Designing a nanobody against a Phytohabitans anti-sigma factor antagonist

Target: MTRLTTTVRIGQRYVRLSLAGEIDLSSVDVLLRGQGEALAGAATRRLHGVVVDLDRVTFLDSTGIGVLVGGFREASAAGLTYRLENPHGAVARVLDVSGVLPTLAPPRRAA

Starting nanobody, numbered sequentially: DVQLQASGGGSVQAGGSLRLSCVASQNSFRPYFMGWYRQVPGSQRERVALIFADLPLYAGSVEGRFTISRDNAKNSIYLQMNNLKPEDSAVYYCRAFYSRDYWGQGTQVTVSS

Predicted complex (target, then binder):
Amino acid sequence: MTRLTTTVRIGQRYVRLSLAGEIDLSSVDVLLRGQGEALAGAATRRLHGVVVDLDRVTFLDSTGIGVLVGGFREASAAGLTYRLENPHGAVARVLDVSGVLPTLAPPRRAA
Amino acid sequence: DVQLQASGGGSVQAGGSLRLSCVASQNSFRPYFMGWYRQVPGSQRERVALIFADLPLYAGSVEGRFTISRDNAKNSIYLQMNNLKPEDSAVYYCRAFYSRDYWGQGTQVTVSS
Repeated sequence: MTRLTTTVRIGQRYVRLSLAGEIDLSSVDVLLRGQGEALAGAATRRLHGVVVDLDRVTFLDSTGIGVLVGGFREASAAGLTYRLENPHGAVARVLDVSGVLPTLAPPRRAA
Repeated sequence: DVQLQASGGGSVQAGGSLRLSCVASQNSFRPYFMGWYRQVPGSQRERVALIFADLPLYAGSVEGRFTISRDNAKNSIYLQMNNLKPEDSAVYYCRAFYSRDYWGQGTQVTVSS
């Protein structure tokens, strides 16, 4: 069963969008709705941005990567940060070979 | 209150073309994404095409035949449908999402063989 769920949590500085399941063309509507809710939540509360938590994501294809890149662009246009966290296994590999990690998951800098 | 007005449906022969239009009633409305969905009796609505941050996404069954486009100044989207097939016959609904979903009334597309 191809299924994606989203959970939005409001933190002190960031909205955390937690994703669970498979991200592909069949689930992109769910991802888009979750991103939209997270970005709106961050903007209305004047938070720094959105963290997209991939810890429970088991599949990600090029369609999904395109939507994540689009989320980054929309966040940037609103003056919000947007970063990915916790990719694993094949998902981490797909993100790495696609070349988006320097933009979407830059190395954290020590304060 | 935002209303979506869809138009451009009709009847065509297989292989023909149609262009659907959808316009939001308020120019200040800035949806996060917009798209076209279709429904045949007895089935759930299915995504045909949507556009998000200038990224078009298509159902596999229409890829290469349909083109979605967006005019941000007019808060409108269009669907150019080429090489239409009988299985494309459906009611086509416009969708827009900002804090919640907005749906148009639908426009009938009928493709005869």

All structures and binding outcomes here are computed predictions, with no experiment behind them.

1. Each variant is built on the incumbent, the best design so far, initially the starting nanobody. Its Phe33 (CDR1) touches target Leu32, and its Ala53 (CDR2) touches target Gly70 and Glu74. How does F33I+A53L alter recognition? Prediction: It worsens greatly, with no reliable binding arrangement. Leucine may crowd the target helix, but either change could be responsible.

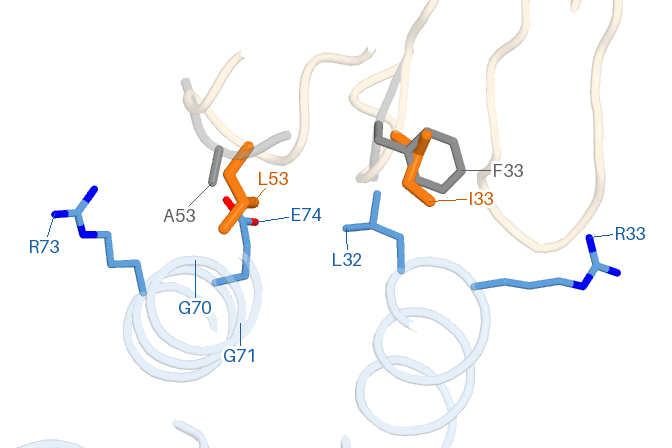
F33I+A53L overlaid on the incumbent's pose near target Leu32, Gly70 and Glu74, with old side chains gray, new ones orange and target residues blue. Throughout, dashed lines are the polar contacts of just the one model drawn; the description keeps to bonds found in a majority of the models.

2. Binder Phe52 (CDR2) lies against target Leu32, Val67, Gly70, Gly71 and Glu74. Is F52Q a downgrade? Prediction: No, an upgrade, and the new incumbent. Glutamine still touches Leu32 and Gly70 while hydrogen bonding to target Gln35 and the Val67 backbone. Its amide probably satisfies polar groups that a phenyl ring cannot.

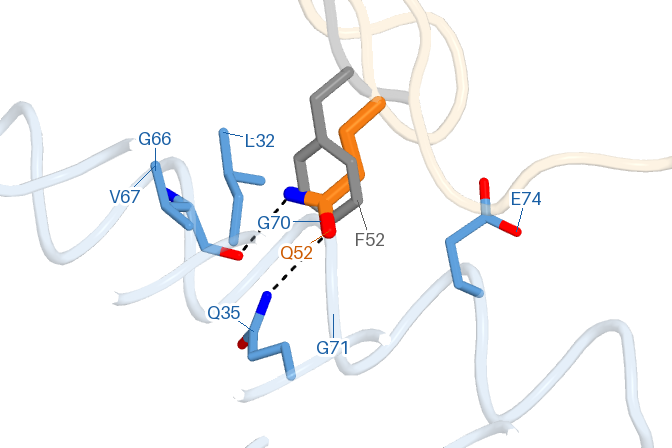
F52Q with target Leu32, Gln35, Val67 and Gly70.

3. Binder Tyr32 (CDR1) covers target Gly36, Leu39, Ala40 and Glu74. Does Y32N send binding up, down or leave it flat? Prediction: Down. Of those partners, asparagine reaches only Gly36, suggesting that this largely nonpolar patch needs a broad side chain.

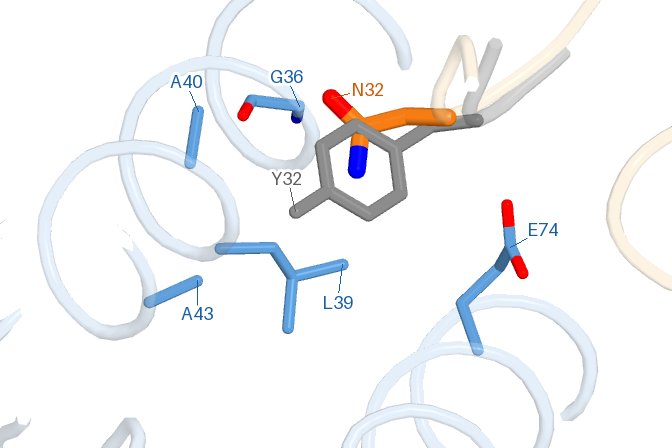
Y32N with target Gly36, Leu39, Ala40 and Glu74.

4. In CDR2, Leu55 contacts target Val69 and Arg73, and Leu57 contacts target Leu25, Val28 and Thr63. Can I order L55Y+L57Y without worrying about losing binding? Prediction: Yes, binding should improve, and this becomes the incumbent. Tyr55 packs against Arg73 and hydrogen bonds to it, while Tyr57 lies on Val28, Thr63 and target Val67. The added aromatic surface may outweigh the accompanying loss of binder Gln52's hydrogen bonds, though neither change can be credited alone.

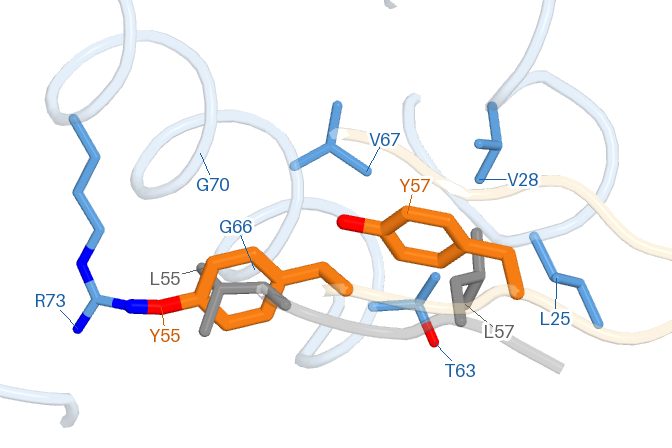
L55Y+L57Y with target Val28, Thr63, Val67 and Arg73.

5. Binder Phe97 (CDR3) rests on target Arg33, Gly36 and Glu37. Does F97L cost us any binding? Prediction: Yes, a great deal, and the complex becomes uncertain. Leucine is also hydrophobic, so the flat shape of the ring probably matters.

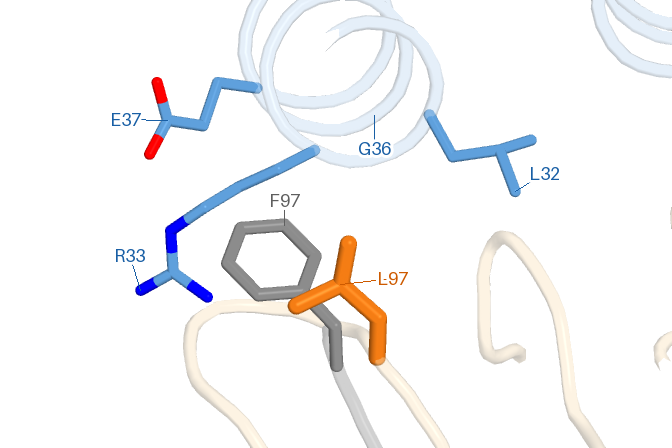
F97L with target Arg33, Gly36 and Glu37.

6. Binder Tyr55 packs against and hydrogen bonds to target Arg73. Would I regret ordering Y55W? Prediction: Not really; binding is about the same, and Tyr55 stays. Tryptophan keeps the packing without the bond, suggesting that an aromatic face beside the arginine is enough.

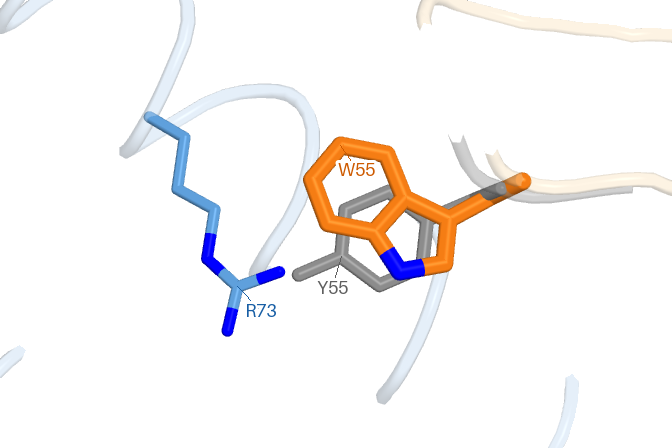
Y55W with target Arg73.

7. Binder Tyr58 (CDR2) only grazes target Leu25. What does Y58G do to recognition? Prediction: It worsens sharply. The contacts do not explain this, since glycine is similarly peripheral and binder Tyr57 even gains a hydrogen bond to the target Val67 backbone. Glycine's flexibility may loosen the strand supporting CDR2.

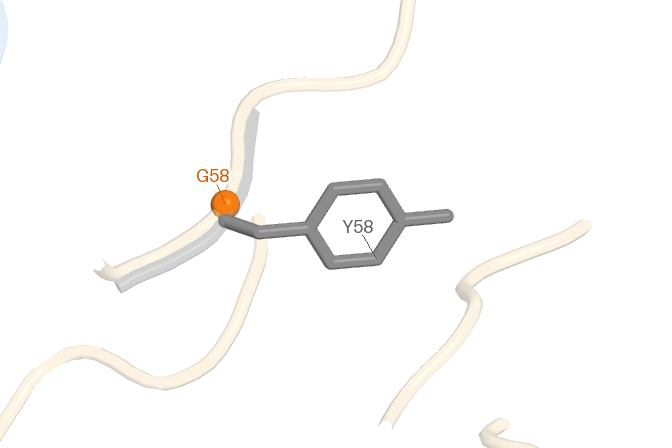
Y58G, with no target residue near enough to draw.

8. Binder Tyr57 sits on target Val28, Thr63 and Val67. Should Y57D count as a downgrade? Prediction: Yes, a large one, with no convincing placement on the target. Aspartate removes the ring and would bring a charge onto a mostly nonpolar patch, both probably costly.

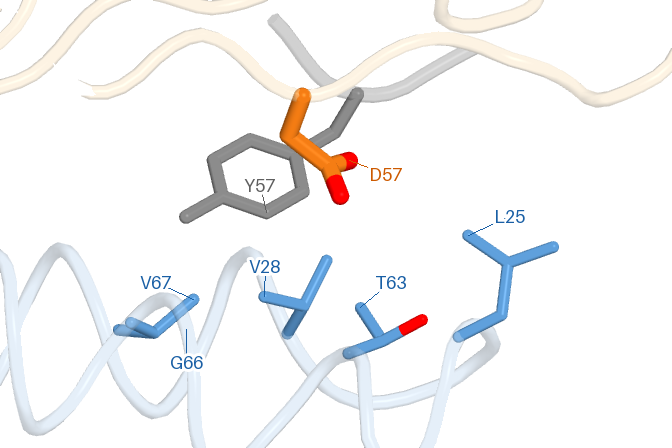
Y57D with target Val28, Thr63 and Val67.

9. In the incumbent, Tyr32 touches target Leu32, Gly36, Leu39 and Glu74 and hydrogen bonds to target Gln35. Up, down or flat: how does Y32W affect binding? Prediction: Up, making this the incumbent. Tryptophan hydrogen bonds to the Gly36 backbone and extends to target Ala40, Ala43 and Ala78, while binder Gln52 regains its bonds to Gln35 and target Val67. The small alanines and glycine likely leave room for the larger ring.

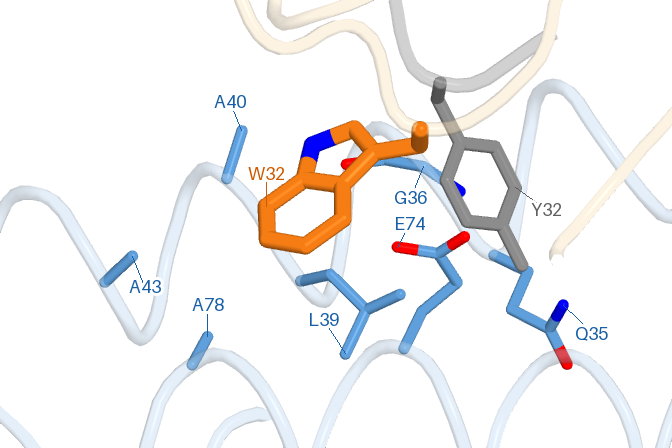
Y32W with target Gly36, Leu39, Ala40, Ala43 and Ala78.

10. Binder Gln52 bonds to target Gln35 and Val67, while binder Ala53 touches target Gly70 and bonds through its backbone to target Glu74. Can I safely order Q52N+A53H? Prediction: No, binding likely drops steeply, and no dependable complex emerges. Asparagine may be too short or histidine too bulky; this variant cannot separate the two.

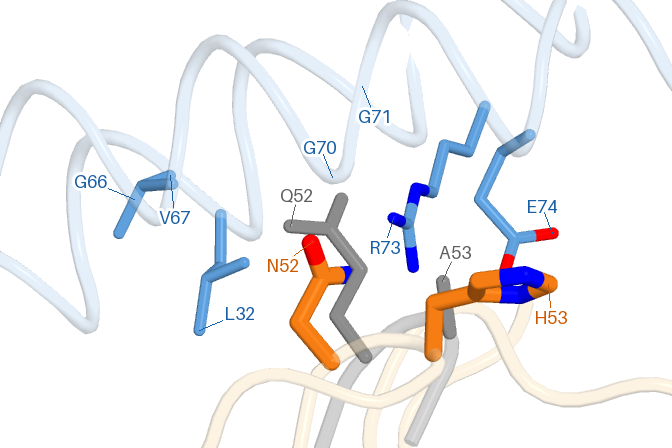
Q52N+A53H with target Val67, Gly70 and Glu74.

11. Binder Tyr98 (CDR3) leans on target Ala40. Does Y98N cost anything in binding? Prediction: Yes, much is lost. Asparagine makes no lasting contact, and binder Trp32 shifts, giving up target Ala40, Ala78 and its bond to Gly36. Tyr98 may therefore help hold Trp32 in place.

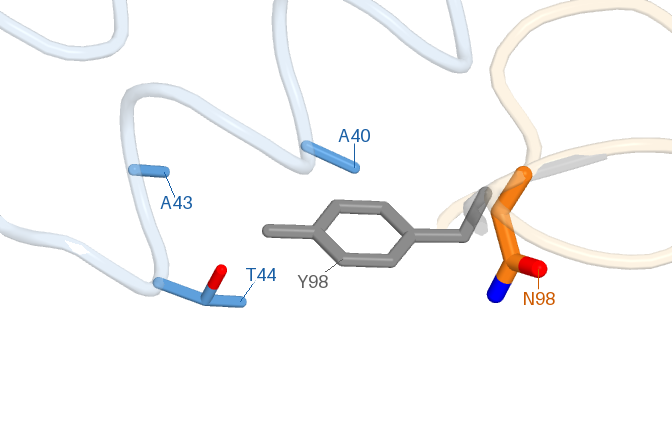
Y98N with target Ala40, Ala43 and Thr44.

12. Binder Leu50 (CDR2) touches target Asp29 and Leu32, and binder Tyr58 skims target Leu25. Is L50Y+Y58F an order I'd regret? Prediction: Not really; binding is essentially unchanged, and the incumbent stays. Tyr50 meets target Val28 and Leu32, while Phe58 has no persistent contact. Gains and losses nearby seem to cancel, and position 58 apparently manages without its hydroxyl.

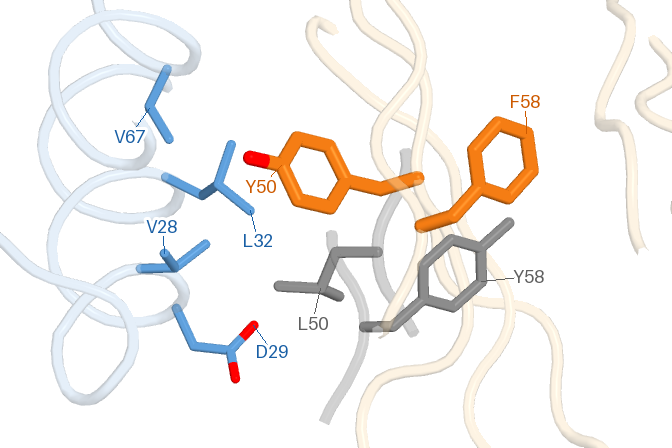
L50Y+Y58F with target Val28, Asp29 and Leu32.

13. Binder Asp101 (CDR3) forms a salt bridge with target Arg33. How does D101W affect recognition? Prediction: It becomes far worse, with no trustworthy binding geometry. Tryptophan cannot supply the negative charge, and its bulk may also disturb the loop.

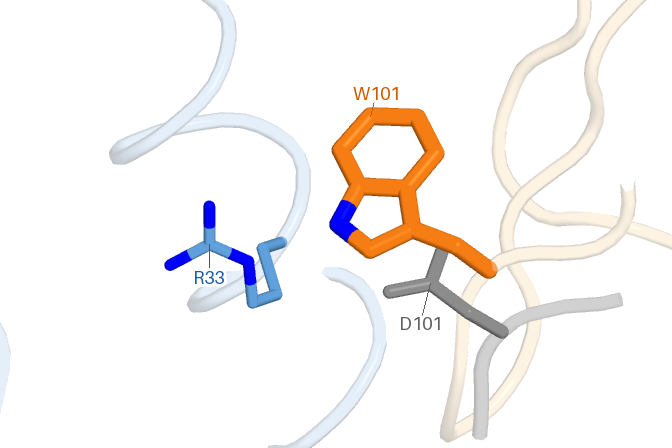
D101W with target Arg33.

14. Binder Phe97 lies along target Arg33, Gly36 and Glu37. Is F97R a step down from the incumbent? Prediction: Yes, a long step, leaving the binder's position unresolved. Arginine could in principle pair with Glu37, but it sits by the like-charged Arg33 and, like leucine, lacks the ring this site seems to prefer.

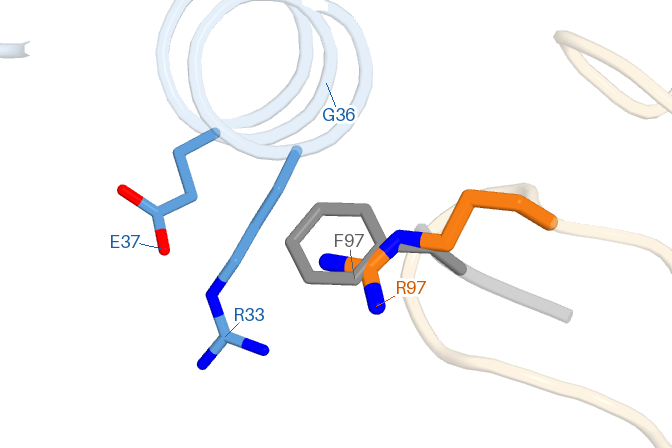
F97R with target Arg33, Gly36 and Glu37.

15. Binder Gln52 touches target Leu32, Gly70 and Glu74 and bonds to target Gln35 and Val67. Is binding up, down or flat with the reversion Q52F? Prediction: Far down, with no credible complex. Phenylalanine cannot make those hydrogen bonds. Since the starting design did accommodate it, the penalty probably depends on the surrounding residues too.

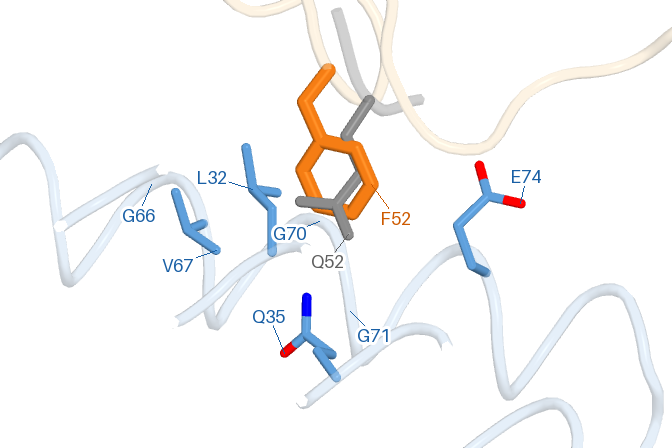
Q52F with target Leu32, Gln35, Val67 and Gly70.

16. Binder Trp32 spans the target from Gly36 to Ala78, and binder Tyr57 covers target Val28, Thr63 and Val67, bonding to the Gly66 and Val67 backbone. Can I order W32Y+Y57T and keep binding? Prediction: No, it likely falls a long way. Tyr32 touches only target Leu39 and Ala40, and Thr57 only Gly66. Both smaller side chains cover less, which a new salt bridge from binder Asp54 to target Arg73 apparently cannot offset.

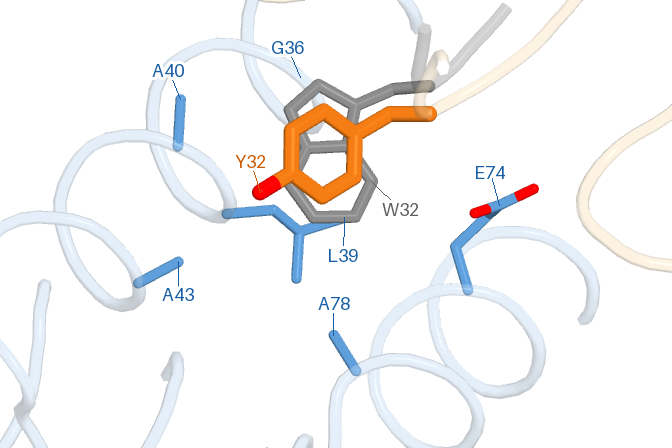
The W32Y change with target Gly36, Leu39, Ala40 and Ala78.

17. Binder Gln52 bonds to target Gln35 and Val67, and binder Tyr55 engages target Gly70 and Arg73. Is there a binding cost to Q52F+Y55L? Prediction: Yes, a heavy one. Phe52 keeps the packing but not the hydrogen bonds, Leu55 drifts out of contact, and binder Trp32 shifts. Q52F is already very damaging alone, so the share due to Y55L is unclear.

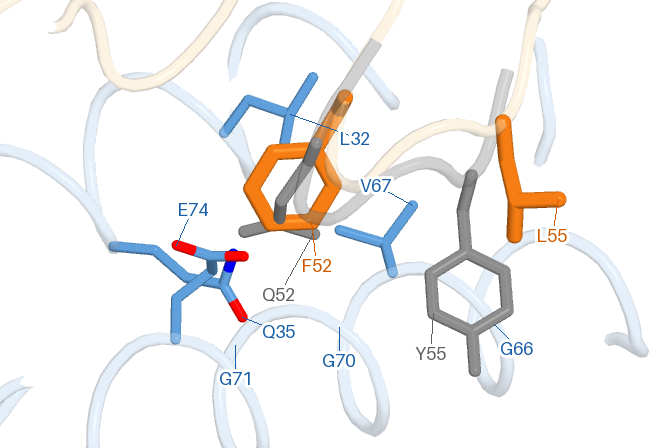
Q52F+Y55L with target Gln35, Val67, Gly70 and Glu74.

18. Binder Arg95, at the base of CDR3, sits near the like-charged target Arg33. Would I regret R95P? Prediction: Probably; binding gets much worse. Proline removes that repulsion but makes no stable contact, and binder Gln52 loses its hydrogen bonds. It may distort the strand leading into CDR3, so this says little about the charge itself.

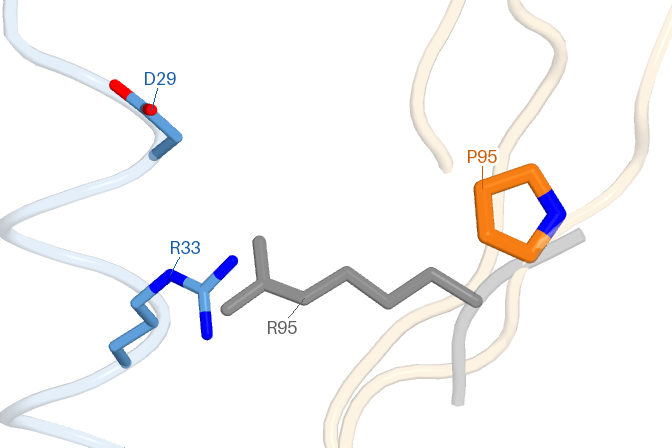
R95P with target Asp29 and Arg33.

19. Binder Trp32 bonds to the target Gly36 backbone and covers target Leu39, Ala40, Ala43, Glu74 and Ala78. How does W32F alter recognition? Prediction: It worsens greatly. Phenylalanine loses the bond and falls short of Ala43 and Ala78, and binder Gln52's hydrogen bonds disappear too. Both the size of the indole and its NH donor seem to count.

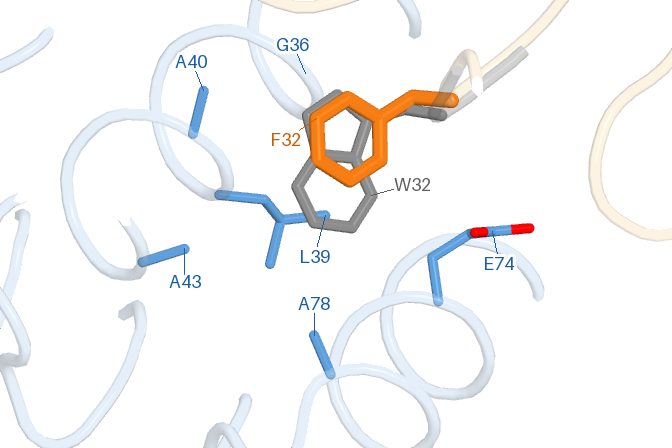
W32F with target Gly36, Leu39, Ala43 and Ala78.

The best design is variant 9, which carries Y32W+F52Q+L55Y+L57Y. It has a confidently modelled interface and is predicted to bind far better than the starting nanobody.

Final sequence: DVQLQASGGGSVQAGGSLRLSCVASQNSFRPWFMGWYRQVPGSQRERVALIQADYPYYAGSVEGRFTISRDNAKNSIYLQMNNLKPEDSAVYYCRAFYSRDYWGQGTQVTVSS

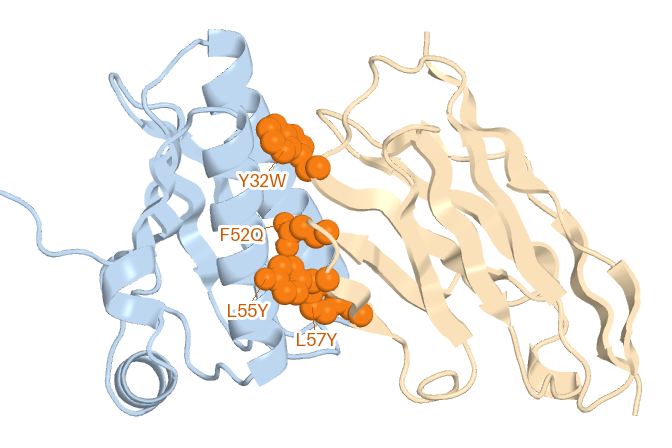
The final complex, with the target pale blue, the binder pale orange and side chains that differ from the start as orange spheres.

Against this largely helical site, the predictions favor broad aromatic side chains combined with well-placed hydrogen bonds. Binder position 32 does best with tryptophan over the target patch of Gly36, Leu39 and nearby alanines. Position 52 favors glutamine, which reaches target Gln35 and the Val67 backbone. Position 55 takes tyrosine or tryptophan beside target Arg73, and position 57 suits tyrosine over target Val28, Thr63 and Val67. In CDR3, the predictions favor keeping Phe97 along target Arg33, Asp101 paired with that arginine, and Tyr98 on target Ala40.

They disfavor smaller side chains at binder position 32, phenylalanine at 52, aspartate at 57, and the tested replacements at 97, 98 and 101. Glycine at 58 and proline at 95 also fare badly, possibly by unsettling the binder itself. Enlarging binder Ala53 looks risky, although that is only tested alongside other changes.